# Antibody Fv variants against ribosomal protein bS16c

The target is small ribosomal subunit protein bS16c from Phaeodactylum tricornutum: MLKLRLKRTGRKRSPSYRLVVMENTARRDGRPIEELGYYSPITKQYKFDVEKIKKWLDFGVKPTETVSSLLRKAEIIS

Starting Fv (chains H: and L:, each numbered sequentially; target residues take no prefix): VH: QVQLQESGPGLVKPSQTLSLTCSFSGFSLSEYAPIVGWIRQPSGKGLEWLAYIYYDDRTRYNPSLKSRLTISKDTSKNQVSLKITSVTAADTAVYFCARVVSAAFDYWGQGTLVTVSS VL: DIQMTQSTSSLSASVGDRVTITCRASQRISKYLAWYQQKPGKAVKLLIYYASFLFSGVPSRFSGSGSGTDYTLTISSLQQEDFATYFCQQYYSSSPTFGQGTKLEIK

Backbone model:
Amino acid sequence: MLKLRLKRTGRKRSPSYRLVVMENTARRDGRPIEELGYYSPITKQYKFDVEKIKKWLDFGVKPTETVSSLLRKAEIIS
Amino acid sequence: QVQLQESGPGLVKPSQTLSLTCSFSGFSLSEYAPIVGWIRQPSGKGLEWLAYIYYDDRTRYNPSLKSRLTISKDTSKNQVSLKITSVTAADTAVYFCARVVSAAFDYWGQGTLVTVSS
Amino acid sequence: DIQMTQSTSSLSASVGDRVTITCRASQRISKYLAWYQQKPGKAVKLLIYYASFLFSGVPSRFSGSGSGTDYTLTISSLQQEDFATYFCQQYYSSSPTFGQGTKLEIK
Repeated sequence: MLKLRLKRTGRKRSPSYRLVVMENTARRDGRPIEELGYYSPITKQYKFDVEKIKKWLDFGVKPTETVSSLLRKAEIIS
Repeated sequence: QVQLQESGPGLVKPSQTLSLTCSFSGFSLSEYAPIVGWIRQPSGKGLEWLAYIYYDDRTRYNPSLKSRLTISKDTSKNQVSLKITSVTAADTAVYFCARVVSAAFDYWGQGTLVTVSS
Repeated sequence: DIQMTQSTSSLSASVGDRVTITCRASQRISKYLAWYQQKPGKAVKLLIYYASFLFSGVPSRFSGSGSGTDYTLTISSLQQEDFATYFCQQYYSSSPTFGQGTKLEIK
């Protein structure tokens, strides 16, 4: 089934991530169903598509614990 | 392993309240992801969504029926209930409960027929 | 509400045929679309979600495609057990709605 998770896209020493909807059993490098934003841990900048994220949450898609923490920090979930 | 089963009264008189129960196994509404919904199908017609209930007790209702619907859950019994007030012949249908995980109704019960007749 | 239209109410086909069933939404739904199979006396089965992803345990002869308002379900080589009624459903809005169904009949 689907999860909201981070997909790594940056370099080893300069990582960046995409927030994605993806099959739970999909390979780490597999194509996501949908990209919902990005996160840079070095700059601590993020941009999330709040409307789409809330729609996927309302569809019963589970975020990983890391994504849950980011979404709480962004005040998208409580 | 996921299974849902509807139970209902079979026959209800007009103006009464229709009460339905969905009993399920293979998942729990204490888990984050699962949602349970109710859908009905009048004979020879299409499917109509009625309501959702979420693990955190949030509810959503079909706006055209909202004033007549109440959905609730008993997590310890793995049950979800739906009440429809002031029923008419238009409420005669097969009623299904189904789980929503990852955006779709992935497992359905077999349905229970409810007839509204005077 | 978003109206879902399946313009064909009934299709006749033979085992081995390639069958395509269509579904049109009254507005763009961004691939938030599912396909279901219904047989008399049986629980409804999910086939496809997000327009094109095959649900677990569904045979690979089923596929879905489409975008915007126009969506299709394809059965590449029809089997005896595939004679059923097929419904599309949108979940783009907070109120999901279903197409009226397409009955797939033998011959």

All structures and outcomes here are computed predictions, not measurements, and real binding may differ.

Mutant 1. H:S102G in CDR-H3 with L:F55G in CDR-L2 ranks about level with the start, which remains the working design. H:S102 lies against target M1 and L2 and hydrogen-bonds to the L2 backbone, whereas glycine only grazes the site. L:G55 loses the phenylalanine's contact with M1. Both side chains appear dispensable in this background.

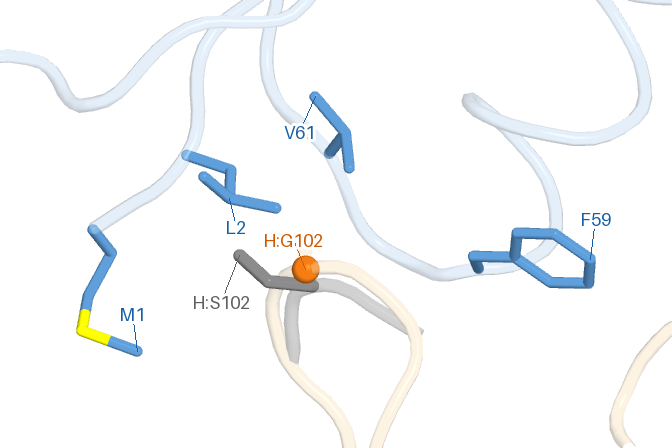
H:S102G beside target M1, L2, F59 and V61, with the old side chain gray, the new one orange and target residues blue. Each close-up shows one of several predicted models, with close polar atoms joined by dashes; the description keeps to bonds found in a majority of the models.

Mutant 2. With H:R58N in CDR-H2 and H:D106E in CDR-H3, predicted affinity decreases, and neither is kept. H:R58 forms a salt bridge with target D58, while H:D106 only brushes M1. The mutant cannot be placed reliably on the target. Removing the positive charge opposite D58 is a plausible cause, though the pair does not isolate it.

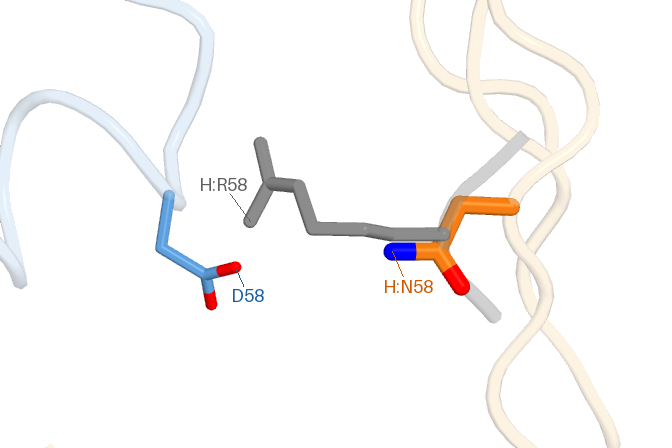
H:R58N and target D58.

Mutant 3. H:A103G in CDR-H3 ranks higher and becomes the working design. The alanine's packing against target F59 disappears, but the hydrogen bond between the two backbones remains, and L:F53 gains contact with target E23. Without the methyl group, the loop may fit more comfortably against the target's main chain.

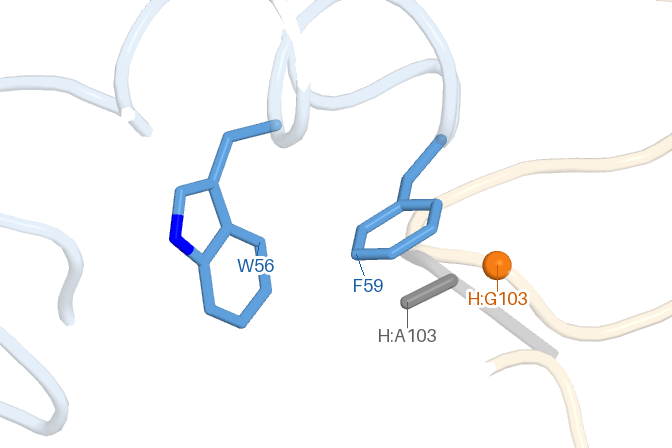
H:A103G with target W56 and F59.

Mutant 4. The calculation strongly disfavors the CDR-H3 pair H:S102V and H:G103V, which is dropped. In the working design, both positions hydrogen-bond through their backbones to that of target F59, and the serine also bonds to the backbone of target L2. No dependable pose emerges for the mutant. Adjacent beta-branched side chains probably crowd this close approach.

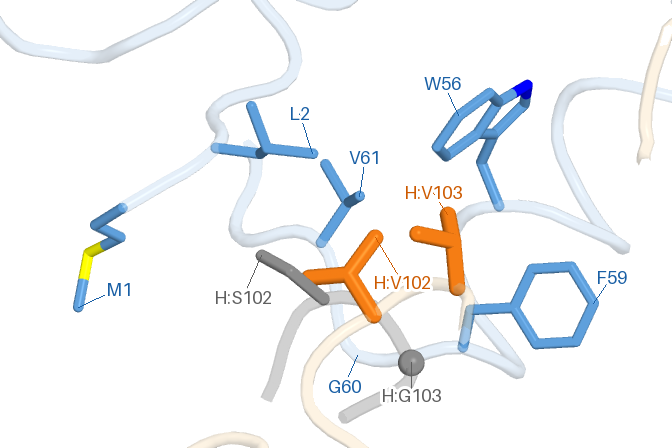
H:S102V and H:G103V among target M1, L2, W56, F59, G60 and V61.

Mutant 5. H:V100T in CDR-H3 with L:Y50S in CDR-L2 ranks far lower, so the working design stands. H:V100 has only marginal contact with target F59, while L:Y50 covers target I33 and W56. Serine would leave that hydrophobic patch more exposed, but the mutant's pose is uncertain, and the threonine could also disturb CDR-H3.

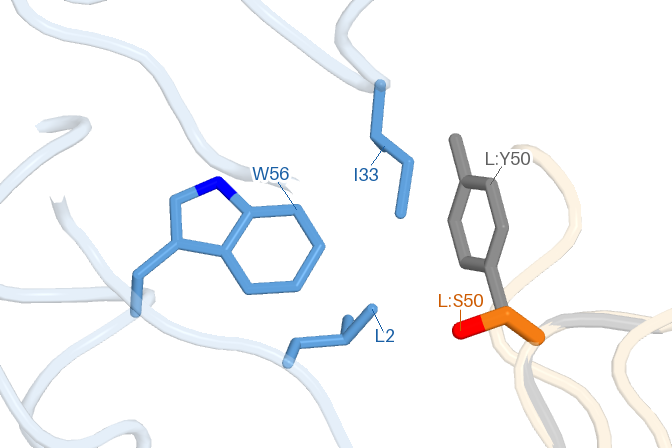
L:Y50S, laid onto the earlier design's pose, with target L2, I33 and W56.

Mutant 6. L:F53W in CDR-L2 decreases predicted affinity and is not carried forward. Phenylalanine touches target L2, E23 and I33, and tryptophan keeps only I33. L:Y49 also loses its hydrogen bond to the M1 backbone, although L:Y32 gains bonds to target E34 and W56. The larger ring seems to shift the light chain's fit.

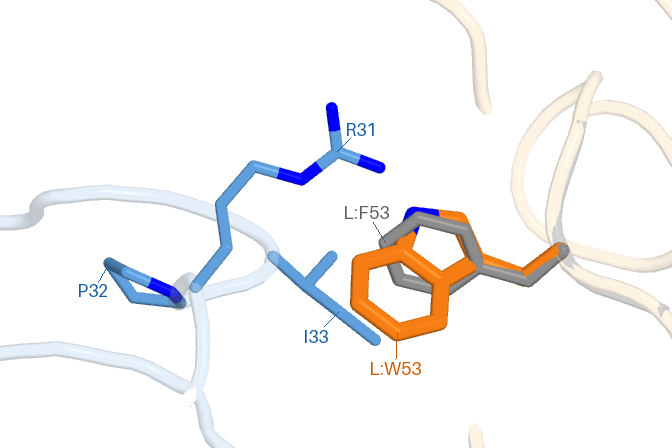
L:F53W with target R31, P32 and I33, the old binder laid onto the new pose.

Mutant 7. Combining L:Y32M in CDR-L1 with L:Y49D in the framework decreases predicted affinity sharply, and both tyrosines stay. L:Y32 rests against target K55, W56 and F59 and hydrogen-bonds to K55. L:Y49 covers target M1 and L2 and bonds to E23 and the M1 backbone. The mutant's placement is unresolved, but neither replacement offers a ring with a hydroxyl, and aspartate may repel E23.

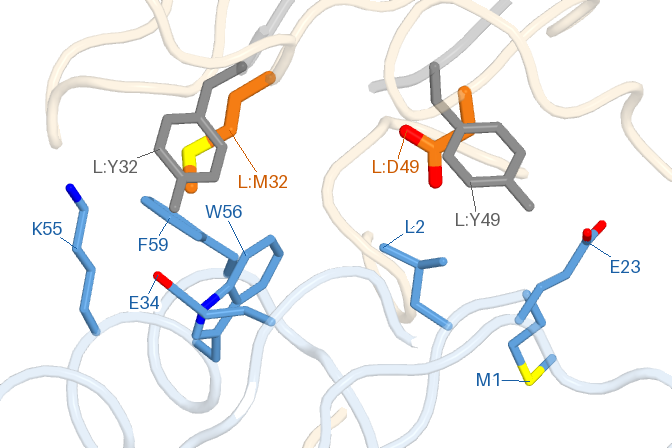
L:Y32M and L:Y49D with target M1, L2, E23, E34, K55, W56 and F59.

Mutant 8. H:G103M is disfavored by the calculation, and glycine is retained. Methionine reaches target K55, W56 and F59, but the backbone hydrogen bond to F59 is lost. In CDR-H1, H:A33 and H:I35 also lose contact with target K62 and G60, respectively. The added packing apparently does not repay the loss of a close backbone fit.

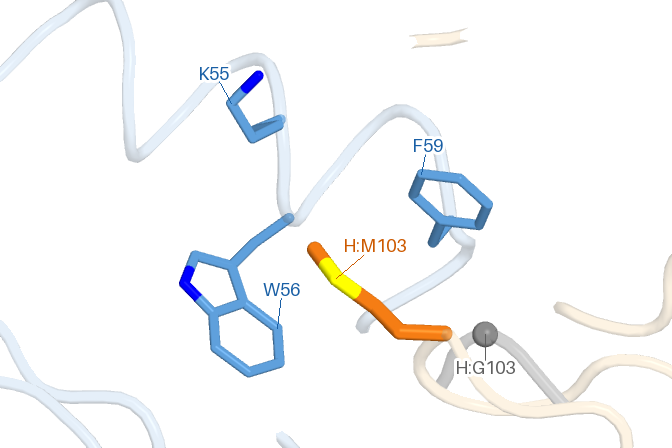
H:G103M with target K55, W56 and F59.

Mutant 9. H:S102V together with L:Y49E ranks far lower and is discarded. The serine and tyrosine both pack against and hydrogen-bond to the target's first two residues, and the mutant yields no trustworthy structure. Valine lacks the serine hydroxyl, and glutamate would put a negative charge near target E23. Either mutation could be responsible.

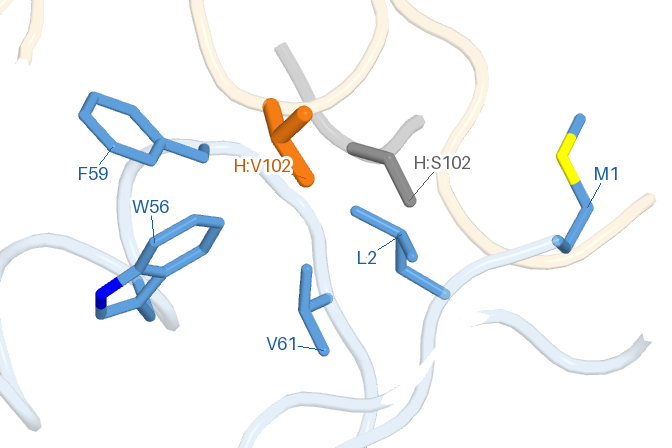
H:S102V with target M1, L2, W56, F59 and V61.

Mutant 10. H:V101D in CDR-H3 greatly increases predicted affinity and enters the working design. Both residues lie against target M1. Elsewhere, H:Y54 loses its hydrogen bond to the D58 backbone and L:Y32 its packing on K55, so the contacts do not explain the gain. A polar residue may suit this spot by the target's N-terminus better than a branched hydrophobic one.

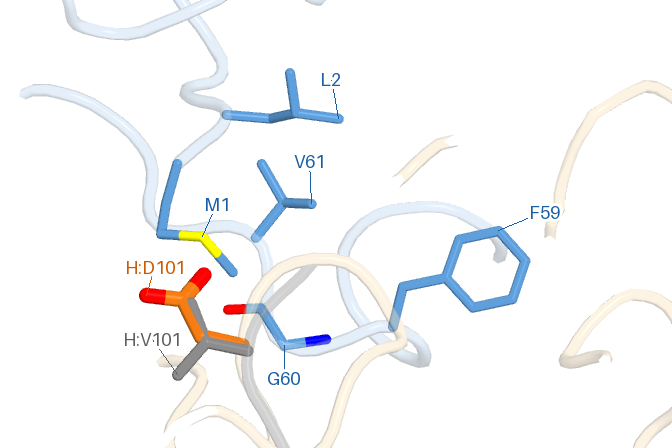
H:V101D with target M1, L2, F59, G60 and V61.

Mutant 11. The reversion H:G103A ranks lower, leaving the working design unchanged. Alanine keeps the backbone hydrogen bond to target F59 and adds packing against it. This mirrors mutant 3 in a new background and suggests that even a methyl group is unwelcome here.

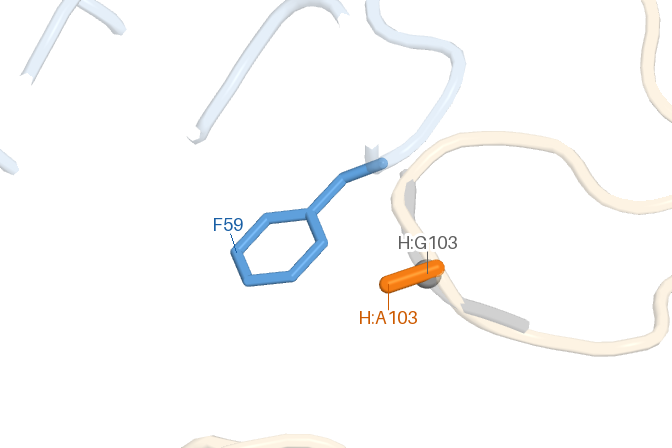
H:G103A and target F59.

Mutant 12. L:Y49L is strongly disfavored by the calculation and is set aside. Leucine still touches target L2, but loses the packing on M1 and the hydrogen bonds to E23 and the M1 backbone. Light-chain contacts around target K55 and W56 also rearrange. This single mutation suggests that hydrophobicity cannot replace the tyrosine's reach and hydroxyl.

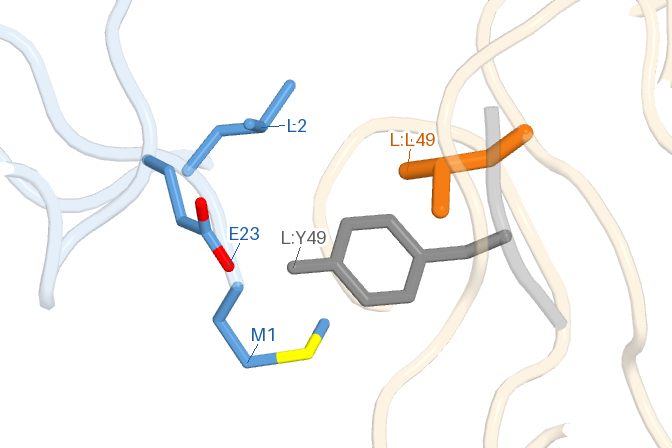
L:Y49L with target M1, L2 and E23.

Mutant 13. For H:D106Y, predicted affinity decreases steeply, so aspartate stays. Either residue only skims target M1, but L:F55 loses its contact with M1 in the mutant. Since mutant 1 tolerates losing that contact, it is an incomplete explanation. The added bulk or missing charge may unsettle the base of CDR-H3.

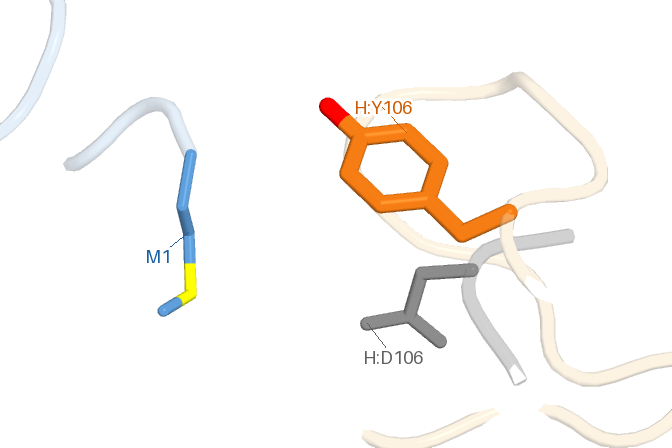
H:D106Y and target M1.

Mutant 14. The calculation favors H:Y32L in CDR-H1 with L:Y50L in CDR-L2, and both join the working design. Where H:Y32 touches only target I77, leucine reaches P63, S68 and I77. L:L50 keeps the contact with target I33, and H:S102 and H:D106 gain packing on M1. The flexible aliphatic side chain at H:32 may fit its patch better, although neither mutation can be credited alone.

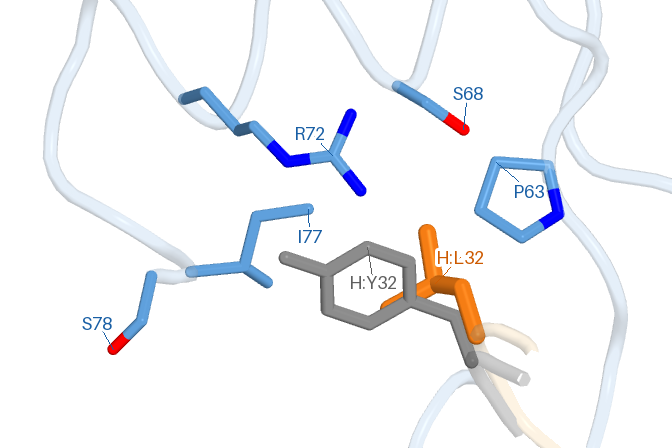
H:Y32L with target P63, S68, R72, I77 and S78.

Mutant 15. H:R58K leaves predicted affinity essentially unchanged, and the working design keeps arginine. Lysine preserves the salt bridge to target D58, while L:L50 loses contact with I33. A positive charge seems to matter more here than the group that carries it.

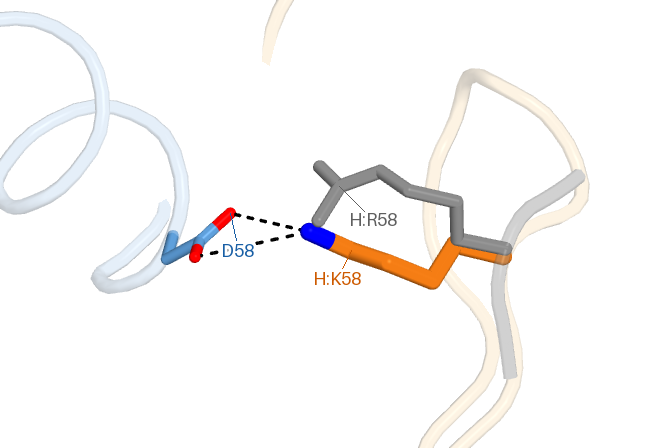
H:R58K and target D58.

Mutant 16. H:P34S in CDR-H1 plus H:Y55W in CDR-H2 ranks higher, and both are carried forward. Proline makes no consistent contact, whereas serine hydrogen-bonds to target K62. Tryptophan settles against target L57, which tyrosine hardly reaches. H:A33 also gains contact with L57, while H:L32 loses S68. The new polar bond, the fuller cover of L57, or both may account for the gain.

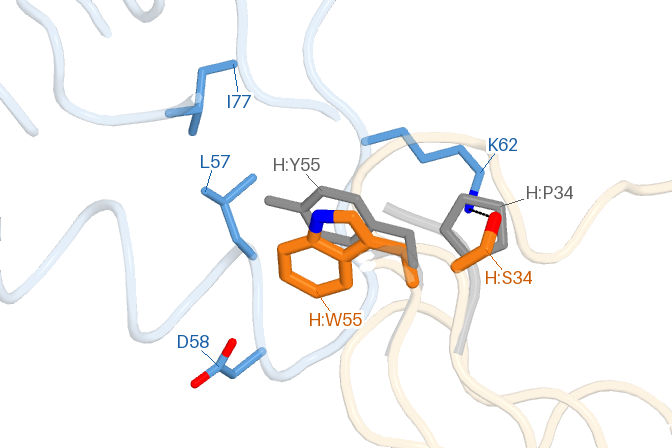
H:Y55W and H:P34S with target L57, D58, K62 and I77.

Mutant 17. H:D101S ranks about the same as the working design and is not adopted. Aspartate's packing on target M1 gives way to glancing contacts with M1, F59 and G60. H:I35 loses contact with G60, and L:Y49 loses its bond to the M1 backbone. Because neutral serine does as well, the gain in mutant 10 probably reflects replacing valine with a small polar residue more than adding a charge.

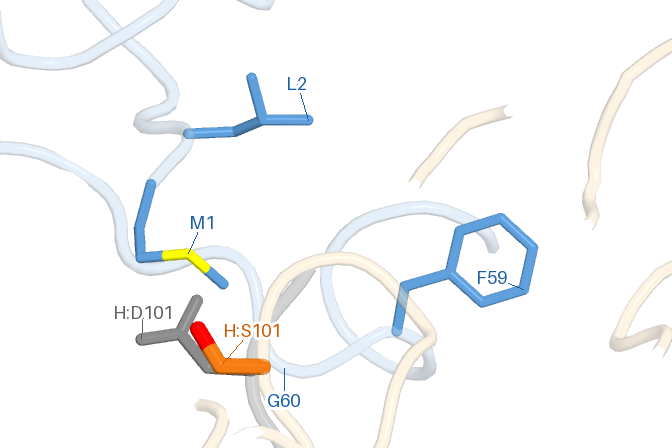
H:D101S with target M1, L2, F59 and G60.

The best design overall is mutant 16, which carries H:Y32L, H:P34S, H:Y55W, H:V101D, H:A103G and L:Y50L. It ranks far higher than the start, and its interface is predicted with confidence.

Final sequence: VH: QVQLQESGPGLVKPSQTLSLTCSFSGFSLSELASIVGWIRQPSGKGLEWLAYIYWDDRTRYNPSLKSRLTISKDTSKNQVSLKITSVTAADTAVYFCARVDSGAFDYWGQGTLVTVSS VL: DIQMTQSTSSLSASVGDRVTITCRASQRISKYLAWYQQKPGKAVKLLIYLASFLFSGVPSRFSGSGSGTDYTLTISSLQQEDFATYFCQQYYSSSPTFGQGTKLEIK

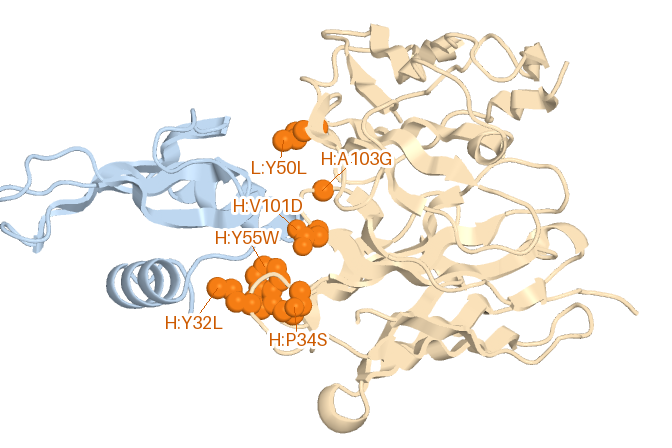
The final complex, with the target pale blue, the binder pale orange and side chains that differ from the start as orange spheres.

The predictions favor a binder that lays a compact CDR-H3 against target M1, L2 and F59. That means glycine at H:103 for the backbone bond to F59, a small polar residue at H:101, and a small residue such as serine at H:102. Beside the loop, they favor tyrosine at framework position L:49, linking the target's N-terminus to E23, and phenylalanine over tryptophan at L:53. L:Y32 and L:Y91 supply aromatic packing on F59, though neither is tested alone.

Around this core, the calculation favors arginine or lysine at H:58 opposite target D58, leucine at H:32 against P63 and I77, and leucine at L:50 near I33 and W56. It also favors serine at H:34 for K62 and tryptophan at H:55 over L57. These preferences rest largely on paired mutations.

The clearest things to avoid, according to the predictions, are a side chain at H:103, valine at H:101, leucine at L:49 and tyrosine at H:106. Acidic residues at L:49, valine at H:102 and serine at L:50 are also suspect, though they appear only in strongly disfavored pairs.